Client: An arginine sits amid the helical site on my target, prefoldin subunit beta from a Candidatus Woesearchaeota archaeon. How does my nanobody meet it?

Target: MEEEKIRKLQQLEHNMQTLMMQRQSFQSQLLDIESAERELEKPQKEIYKIMGTIMVSISQKDIQSELTEKREILNLRVKSIEKQESSLKQESEKIKKEVLEKLKK

Starting nanobody: QVQLVQSGGGLVQAGGSLRLSCAASVRISSHGDMGWYRQAPGKQRELVADINNLGVTAYADSGKGRFTISRDNAKNTVYLQMNRLKPEDTAVYYCHAFLDVKTGKQAWGQGTQVTVSS

Predicted complex (target, then binder):
């Protein structure tokens, strides 16, 4: 009983750490997108997109559309991860209380 | 290129159920996540459900309690079980994956029409 709860707490902590790393990665990418969108407020003569080891030319309209879509998706996923983090924290706190109450004695 | 192949849509009466499937042509990285989006005519695309590589899920309020996302990592497949369907659930459903969350490389499925009649 207590051993199962402690094991569950360890899994919750691992999952919360994984979610935090994913959120931070997405948030970093959102900052890069915001910076690129700011640069594209001015007309650019030549724009290149990095594709693995090569660079490919792309129109300003196409890259702006691509950045807008990626920003939308990343924002939705960051909000979803925040819900997941909140849910796991709540579950973790509940189990911690149960374990601590049994250990008072 | 990575392809996401969807199946399982169609026409169903209100109160019915459908299961959508989405299979990736290659293994999704351990840091990848997968999800379902939908878009009805004249509406913005919305996130329906997502699941990470550890099985942690999230759901939009519109489908909470009715929809279940699951993942079979051995088959590189994500599923969306939709129960107690309503006409408001009528939309094109798209599978999505982040193939590498660090780079933000992503792939989309071709889309599956779900139509719920009253």
């Amino acid at each position: 009983m207590e051993e199962e709860k402690i094991r569950k707490l360890q899994q919750l902590e691992h999952n919360m750490q994984t979610l935090m790393m994913q959120r931070q990665s997405f948030q970093s990418q959102l900052l890069d997108i915001e910076s690129a969108e700011r640069e594209l407020e001015k007309p650019q003569k030549e724009i290149y997109k990095i594709m693995g080891t090569i660079m490919v030319s792309i129109s300003q309209k196409d890259i702006q559309s691509e950045l807008t879509e990626k920003r939308e998706i990343l924002n939705l996923r960051v909000k979803s991860i925040e819900k997941q983090e909140s849910s796991l924290k709540q579950e973790s706190e509940k189990i911690k209380k149960e374990v601590l109450e049994k250990l008072k004695k | 290129q990575v392809q996401l192949v969807q199946s399982g849509g169609g026409l169903v009466q209100a109160g019915g159920s459908l299961r959508l499937s989405c299979a990736a042509s290659v293994r999704i990285s351990s840091h990848g996540d997968m999800g379902w989006y939908r878009q009805a005519p004249g509406k913005q695309r919305e996130l329906v459900a997502d699941i990470n590589n550890l099985g942690v899920t999230a759901y939009a309020d519109s489908g909470k309690g009715r929809f279940t996302i699951s993942r079979d990592n051995a088959k590189n497949t994500v599923y969306l079980q939709m129960n107690r369907l309503k006409p408001e659930d009528t939309a094109v459903y798209y599978c999505h994956a982040f193939l590498d969350v660090k780079t933000g490389k992503q792939a989309w499925g071709q889309g599956t029409q779900v139509t719920v009649s009253s």

Consultant: All structures and binding effects here are computed predictions, not measurements. With each chain numbered sequentially, rather than by an antibody scheme, that arginine is R77. The binder's D33 forms a salt bridge with it, while its F98 lies against target F26, I73, L74 and R77. CDR2 meets target Q84, and framework residues cover target I73 and L76. Each variant is compared with the baseline, the best design so far.

Client: What does T57L do in the binder's CDR2?

Consultant: It is predicted to be neutral, so the baseline stands. Threonine only grazes target Q84. Leucine makes a backbone hydrogen bond to it, but binder L47 loses its packing against target L76, perhaps offsetting the gain.

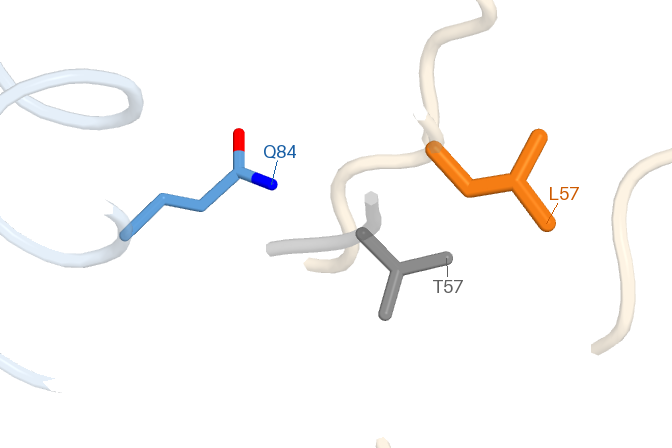
T57L beside target Q84, with the old side chain gray, the new one orange and target residues blue. These views use one predicted model apiece and draw its polar contacts as dashes; the discussion ignores those that don't recur across predictions.

Client: And V56G, next door?

Consultant: Predicted binding is weaker. Valine rests against target Q84 and hydrogen-bonds to it through the backbone, whereas glycine hardly reaches it. New hydrogen bonds form elsewhere in CDR2, but salt bridges to target E72 and K83 disappear. Valine's bulk may help seat the loop.

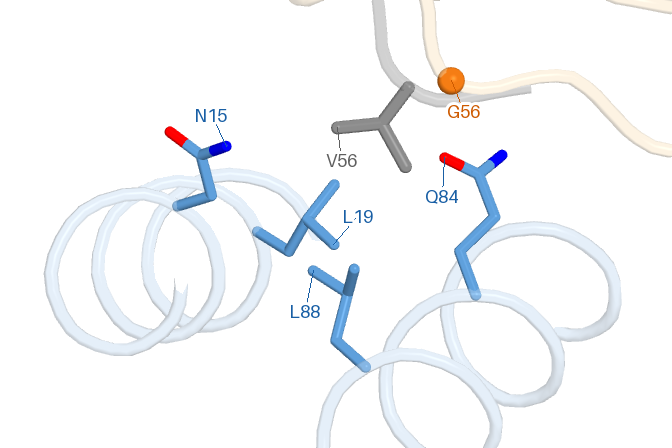
V56G with target N15, L19, Q84 and L88.

Client: How does F98L in CDR3 fare?

Consultant: Predicted affinity decreases sharply. Phenylalanine spans target F26, I73, L74 and R77, and with leucine no reliable binding arrangement emerges. A smaller aliphatic side chain probably cannot fill this largely hydrophobic patch as the ring does.

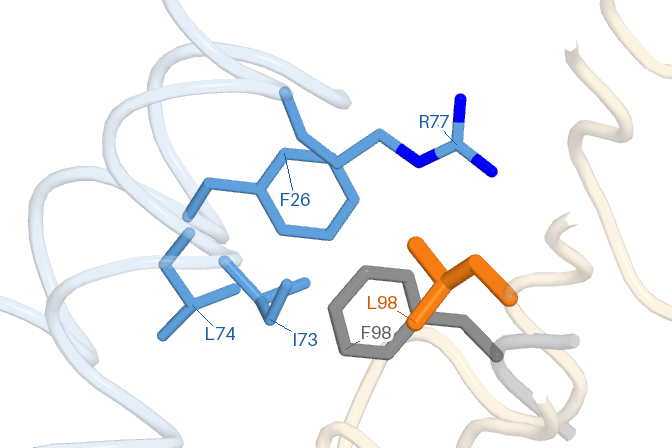
F98L with target F26, I73, L74 and R77.

Client: What about G35Y in CDR1?

Consultant: It is predicted to be very harmful. Glycine has no consistent target contact, and the tyrosine variant cannot be placed with confidence. Contacts don't explain this, though there may simply be no room for a ring.

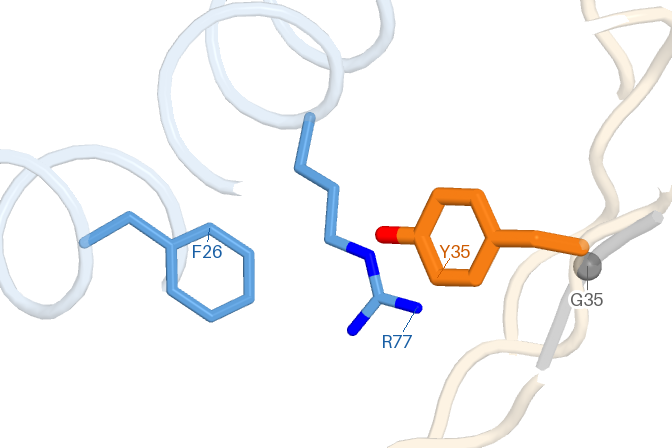
G35Y with target F26 and R77.

Client: What happens with D50E in CDR2?

Consultant: The calculation disfavors it. Aspartate lies against target R77 and hydrogen-bonds to S80 and Q84. Glutamate keeps all that and adds a salt bridge to R77, so the contacts don't account for the result. The longer chain might be strained.

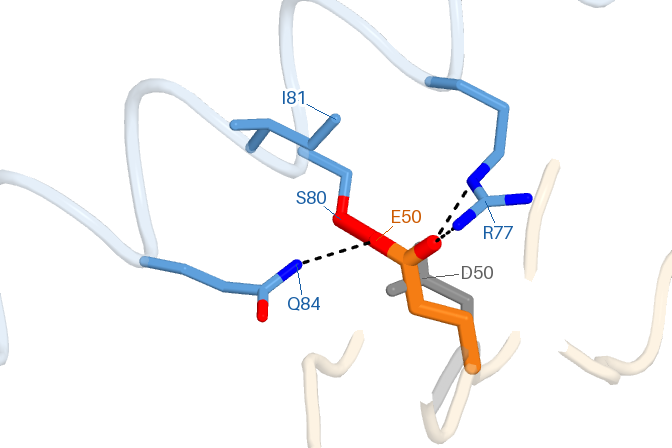
D50E with target R77, S80, I81 and Q84.

Client: And Y59L, also in CDR2?

Consultant: This substitution is predicted to be harmless, but brings no gain and is not kept. Tyrosine only brushes target K83 and leucine has no lasting contact, so there seems little to lose.

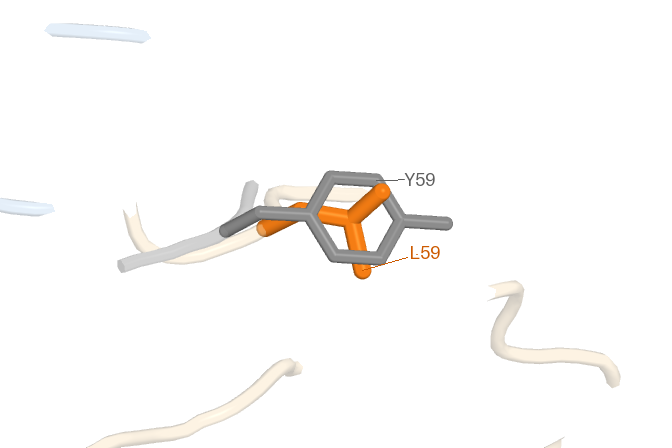
Y59L, with no target residue near enough to be drawn.

Client: What does D33K do in CDR1?

Consultant: Predicted binding is much weaker. Aspartate pairs with target R77, while the lysine variant has no dependable modelled complex. Replacing a salt bridge with two neighboring positive charges is the likely cause.

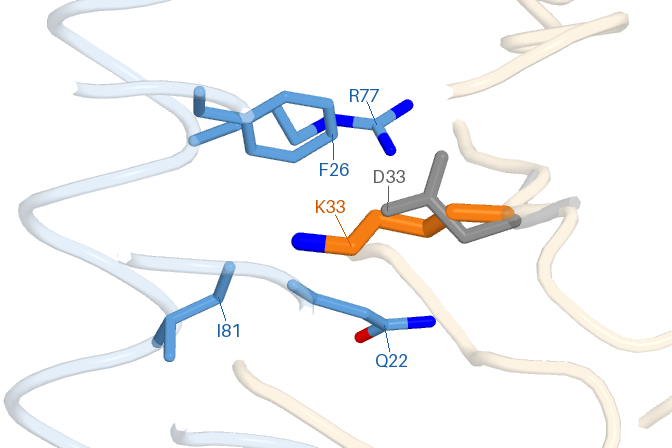
D33K laid onto the earlier design's pose, with target Q22, F26, R77 and I81.

Client: How about K102F in CDR3?

Consultant: Predicted affinity increases, and this variant becomes the baseline. Lysine contributes a backbone hydrogen bond to target Q29; phenylalanine instead packs against target M21 and S25. Aromatic rings pair well with methionine, and covering this helix surface plausibly outweighs the lost bond.

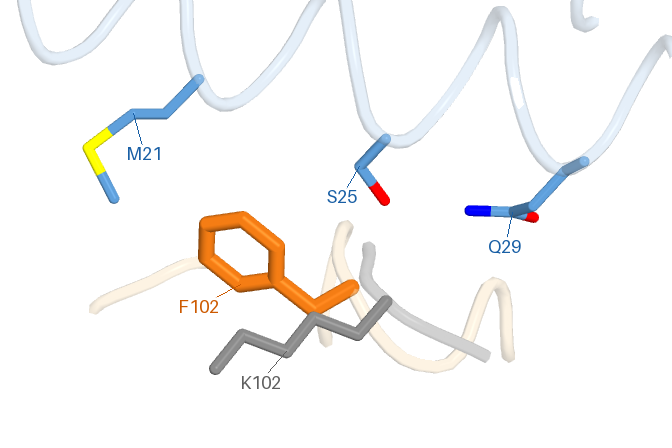
K102F with target M21, S25 and Q29.

Client: And V101P beside it?

Consultant: It is predicted to be deleterious. Valine sits against target Q22 and F26, with backbone hydrogen bonds to S25 and Q29. Proline retains only the F26 and Q29 contacts, and binder F102 leaves target M21. Proline lacks an amide hydrogen and restricts the backbone, and either could disturb this loop.

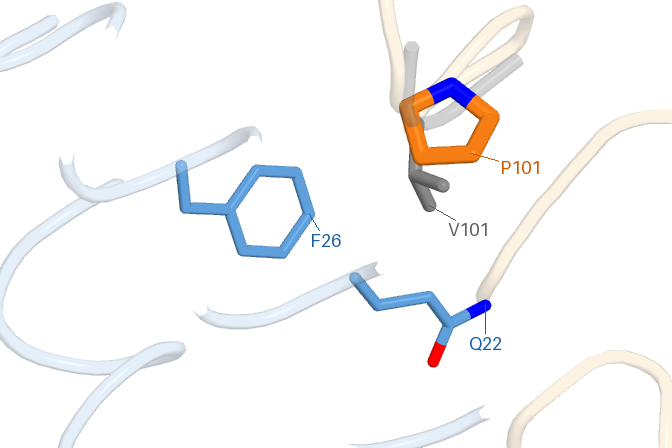
V101P with target Q22 and F26.

Client: What comes of G104V, further along CDR3?

Consultant: Predicted affinity decreases. Glycine just skims target Q29, whereas valine packs against Q29, K70 and L74. Binder F102 gains a backbone hydrogen bond to Q29 but loses target M21, so the added bulk may shift the loop from a better position.

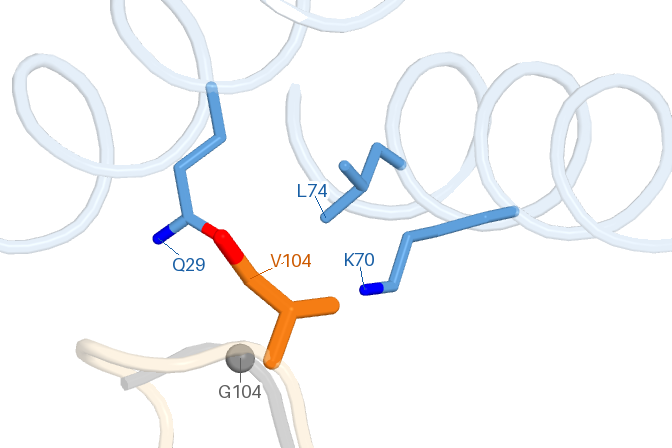
G104V with target Q29, K70 and L74.

Client: What about H96K, at the base of CDR3?

Consultant: It is strongly disfavored by the calculation. Histidine has only marginal contact with target I73, yet the lysine variant finds no convincing placement. That contact explains little; a positive charge near target R77 may be the problem.

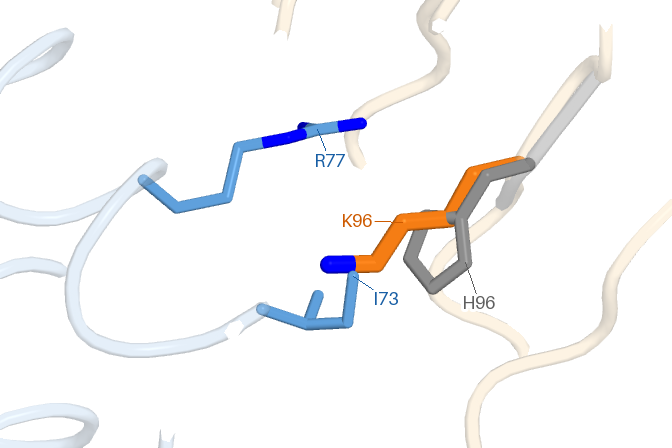
H96K laid onto the earlier design's pose, with target I73 and R77.

Client: How does G104N compare with the baseline?

Consultant: Predicted binding is weaker. Asparagine hydrogen-bonds to and packs against target Q29, which glycine scarcely reaches, so the contacts don't explain the loss. With both valine and asparagine disfavored, the loop may need glycine's small size or backbone freedom.

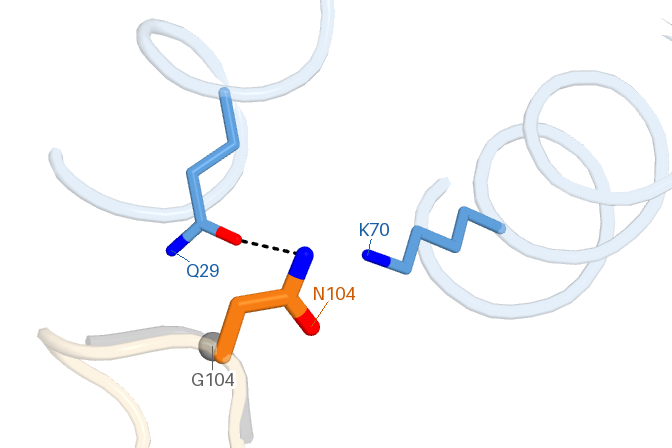
G104N with target Q29 and K70.

Client: And V101Y in the same loop?

Consultant: It is predicted to be neutral, and valine stays. Tyrosine preserves the packing against target Q22 and F26 and the backbone bonds to S25 and Q29. Binder D33 gains a hydrogen bond to Q22, while F102 loses target M21. An intact backbone pattern may matter more here than side-chain size.

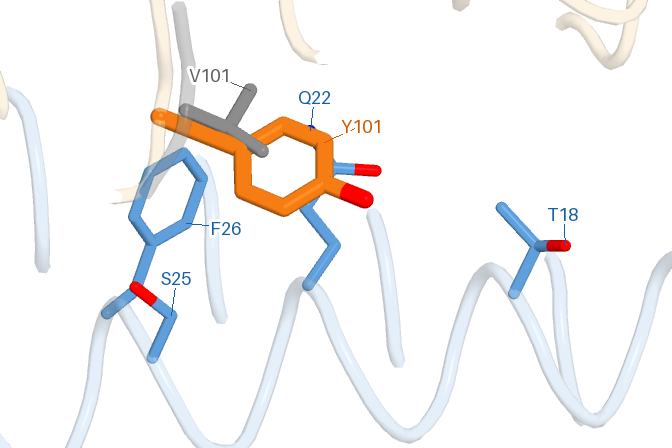
V101Y with target T18, Q22, S25 and F26.

Client: What does T57L do now that the baseline carries K102F?

Consultant: Here it is predicted to be harmful. Both residues merely graze target Q84. Binder R45 gains packing against target I73, but L47 loses target L76, and D50 loses its hydrogen bonds to target S80 and Q84. A substitution that is neutral in one background can apparently unsettle its neighbors in another.

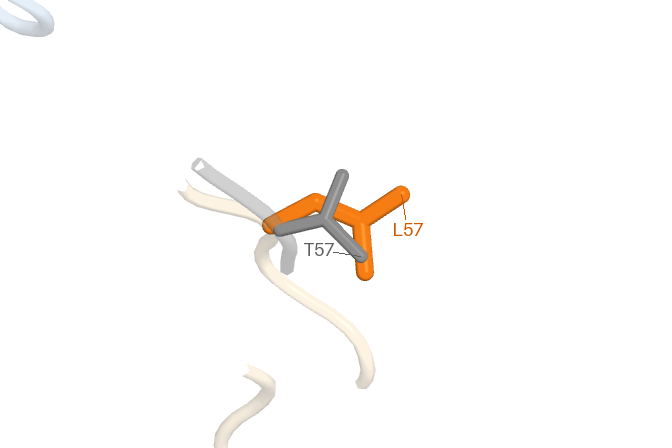
T57L, with the old binder laid onto the new pose and no target residue near enough to be drawn.

Client: How about T103R in CDR3?

Consultant: The calculation disfavors this variant. Threonine lightly touches target Q29, and arginine finds no stable partner. So small a change in contacts leaves the result unexplained.

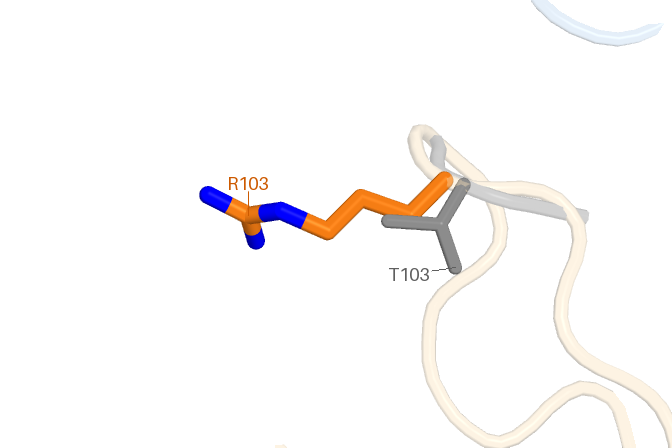
T103R, with no target residue near enough to be drawn.

Client: What happens with D33P in CDR1?

Consultant: It is predicted to be beneficial and joins the baseline. The salt bridge to target R77 gives way to faint contacts with Q22 and R77, while binder V56 gains packing against target L88. Proline may hold the loop in a useful shape. This also suggests that D33K suffers from lysine's charge or length more than from losing the salt bridge.

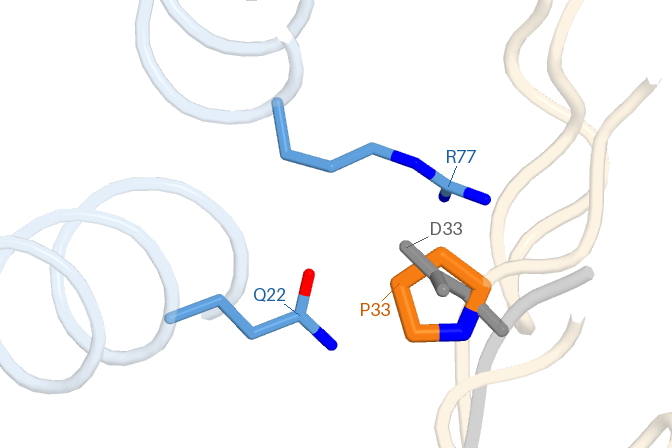
D33P with target Q22 and R77.

Client: Which design is best overall?

Consultant: D33P/K102F, whose predicted binding is much stronger than the starting nanobody's, although its modelled interface is only moderately confident.

Its sequence: QVQLVQSGGGLVQAGGSLRLSCAASVRISSHGPMGWYRQAPGKQRELVADINNLGVTAYADSGKGRFTISRDNAKNTVYLQMNRLKPEDTAVYYCHAFLDVFTGKQAWGQGTQVTVSS

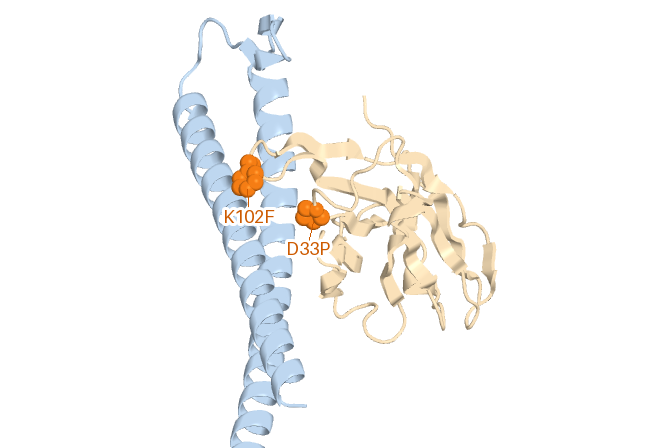
The whole final complex, with the target pale blue, the binder pale orange and the D33P/K102F side chains as orange spheres.

Client: So what does this target want from a binder?

Consultant: The predictions favor an aromatic ring at binder position 98, against target F26, I73, L74 and R77. Framework residues Y37, L47 and W108 extend that cover over target I73 and L76, and binder R45 pairs with target E69 and E72. In the final model, R77 hydrogen-bonds to binder Y37 and H96, and proline is preferred over an acidic partner at 33.

In CDR2, they favor the short aspartate at 50, bonding to target S80 and Q84, and valine at 56 against Q84 and L88. In CDR3, they favor valine or tyrosine at 101, with backbone bonds to target S25 and Q29, phenylalanine at 102 against S25, and glycine at 104.

They argue against lysine at 33 or 96, arginine at 103, tyrosine at 35, proline at 101, and the smaller replacements at 56 and 98. Leucine at 57 is neutral at best. Extra contacts alone are a poor guide, since D50E, G104V and G104N all add some while predicted binding weakens.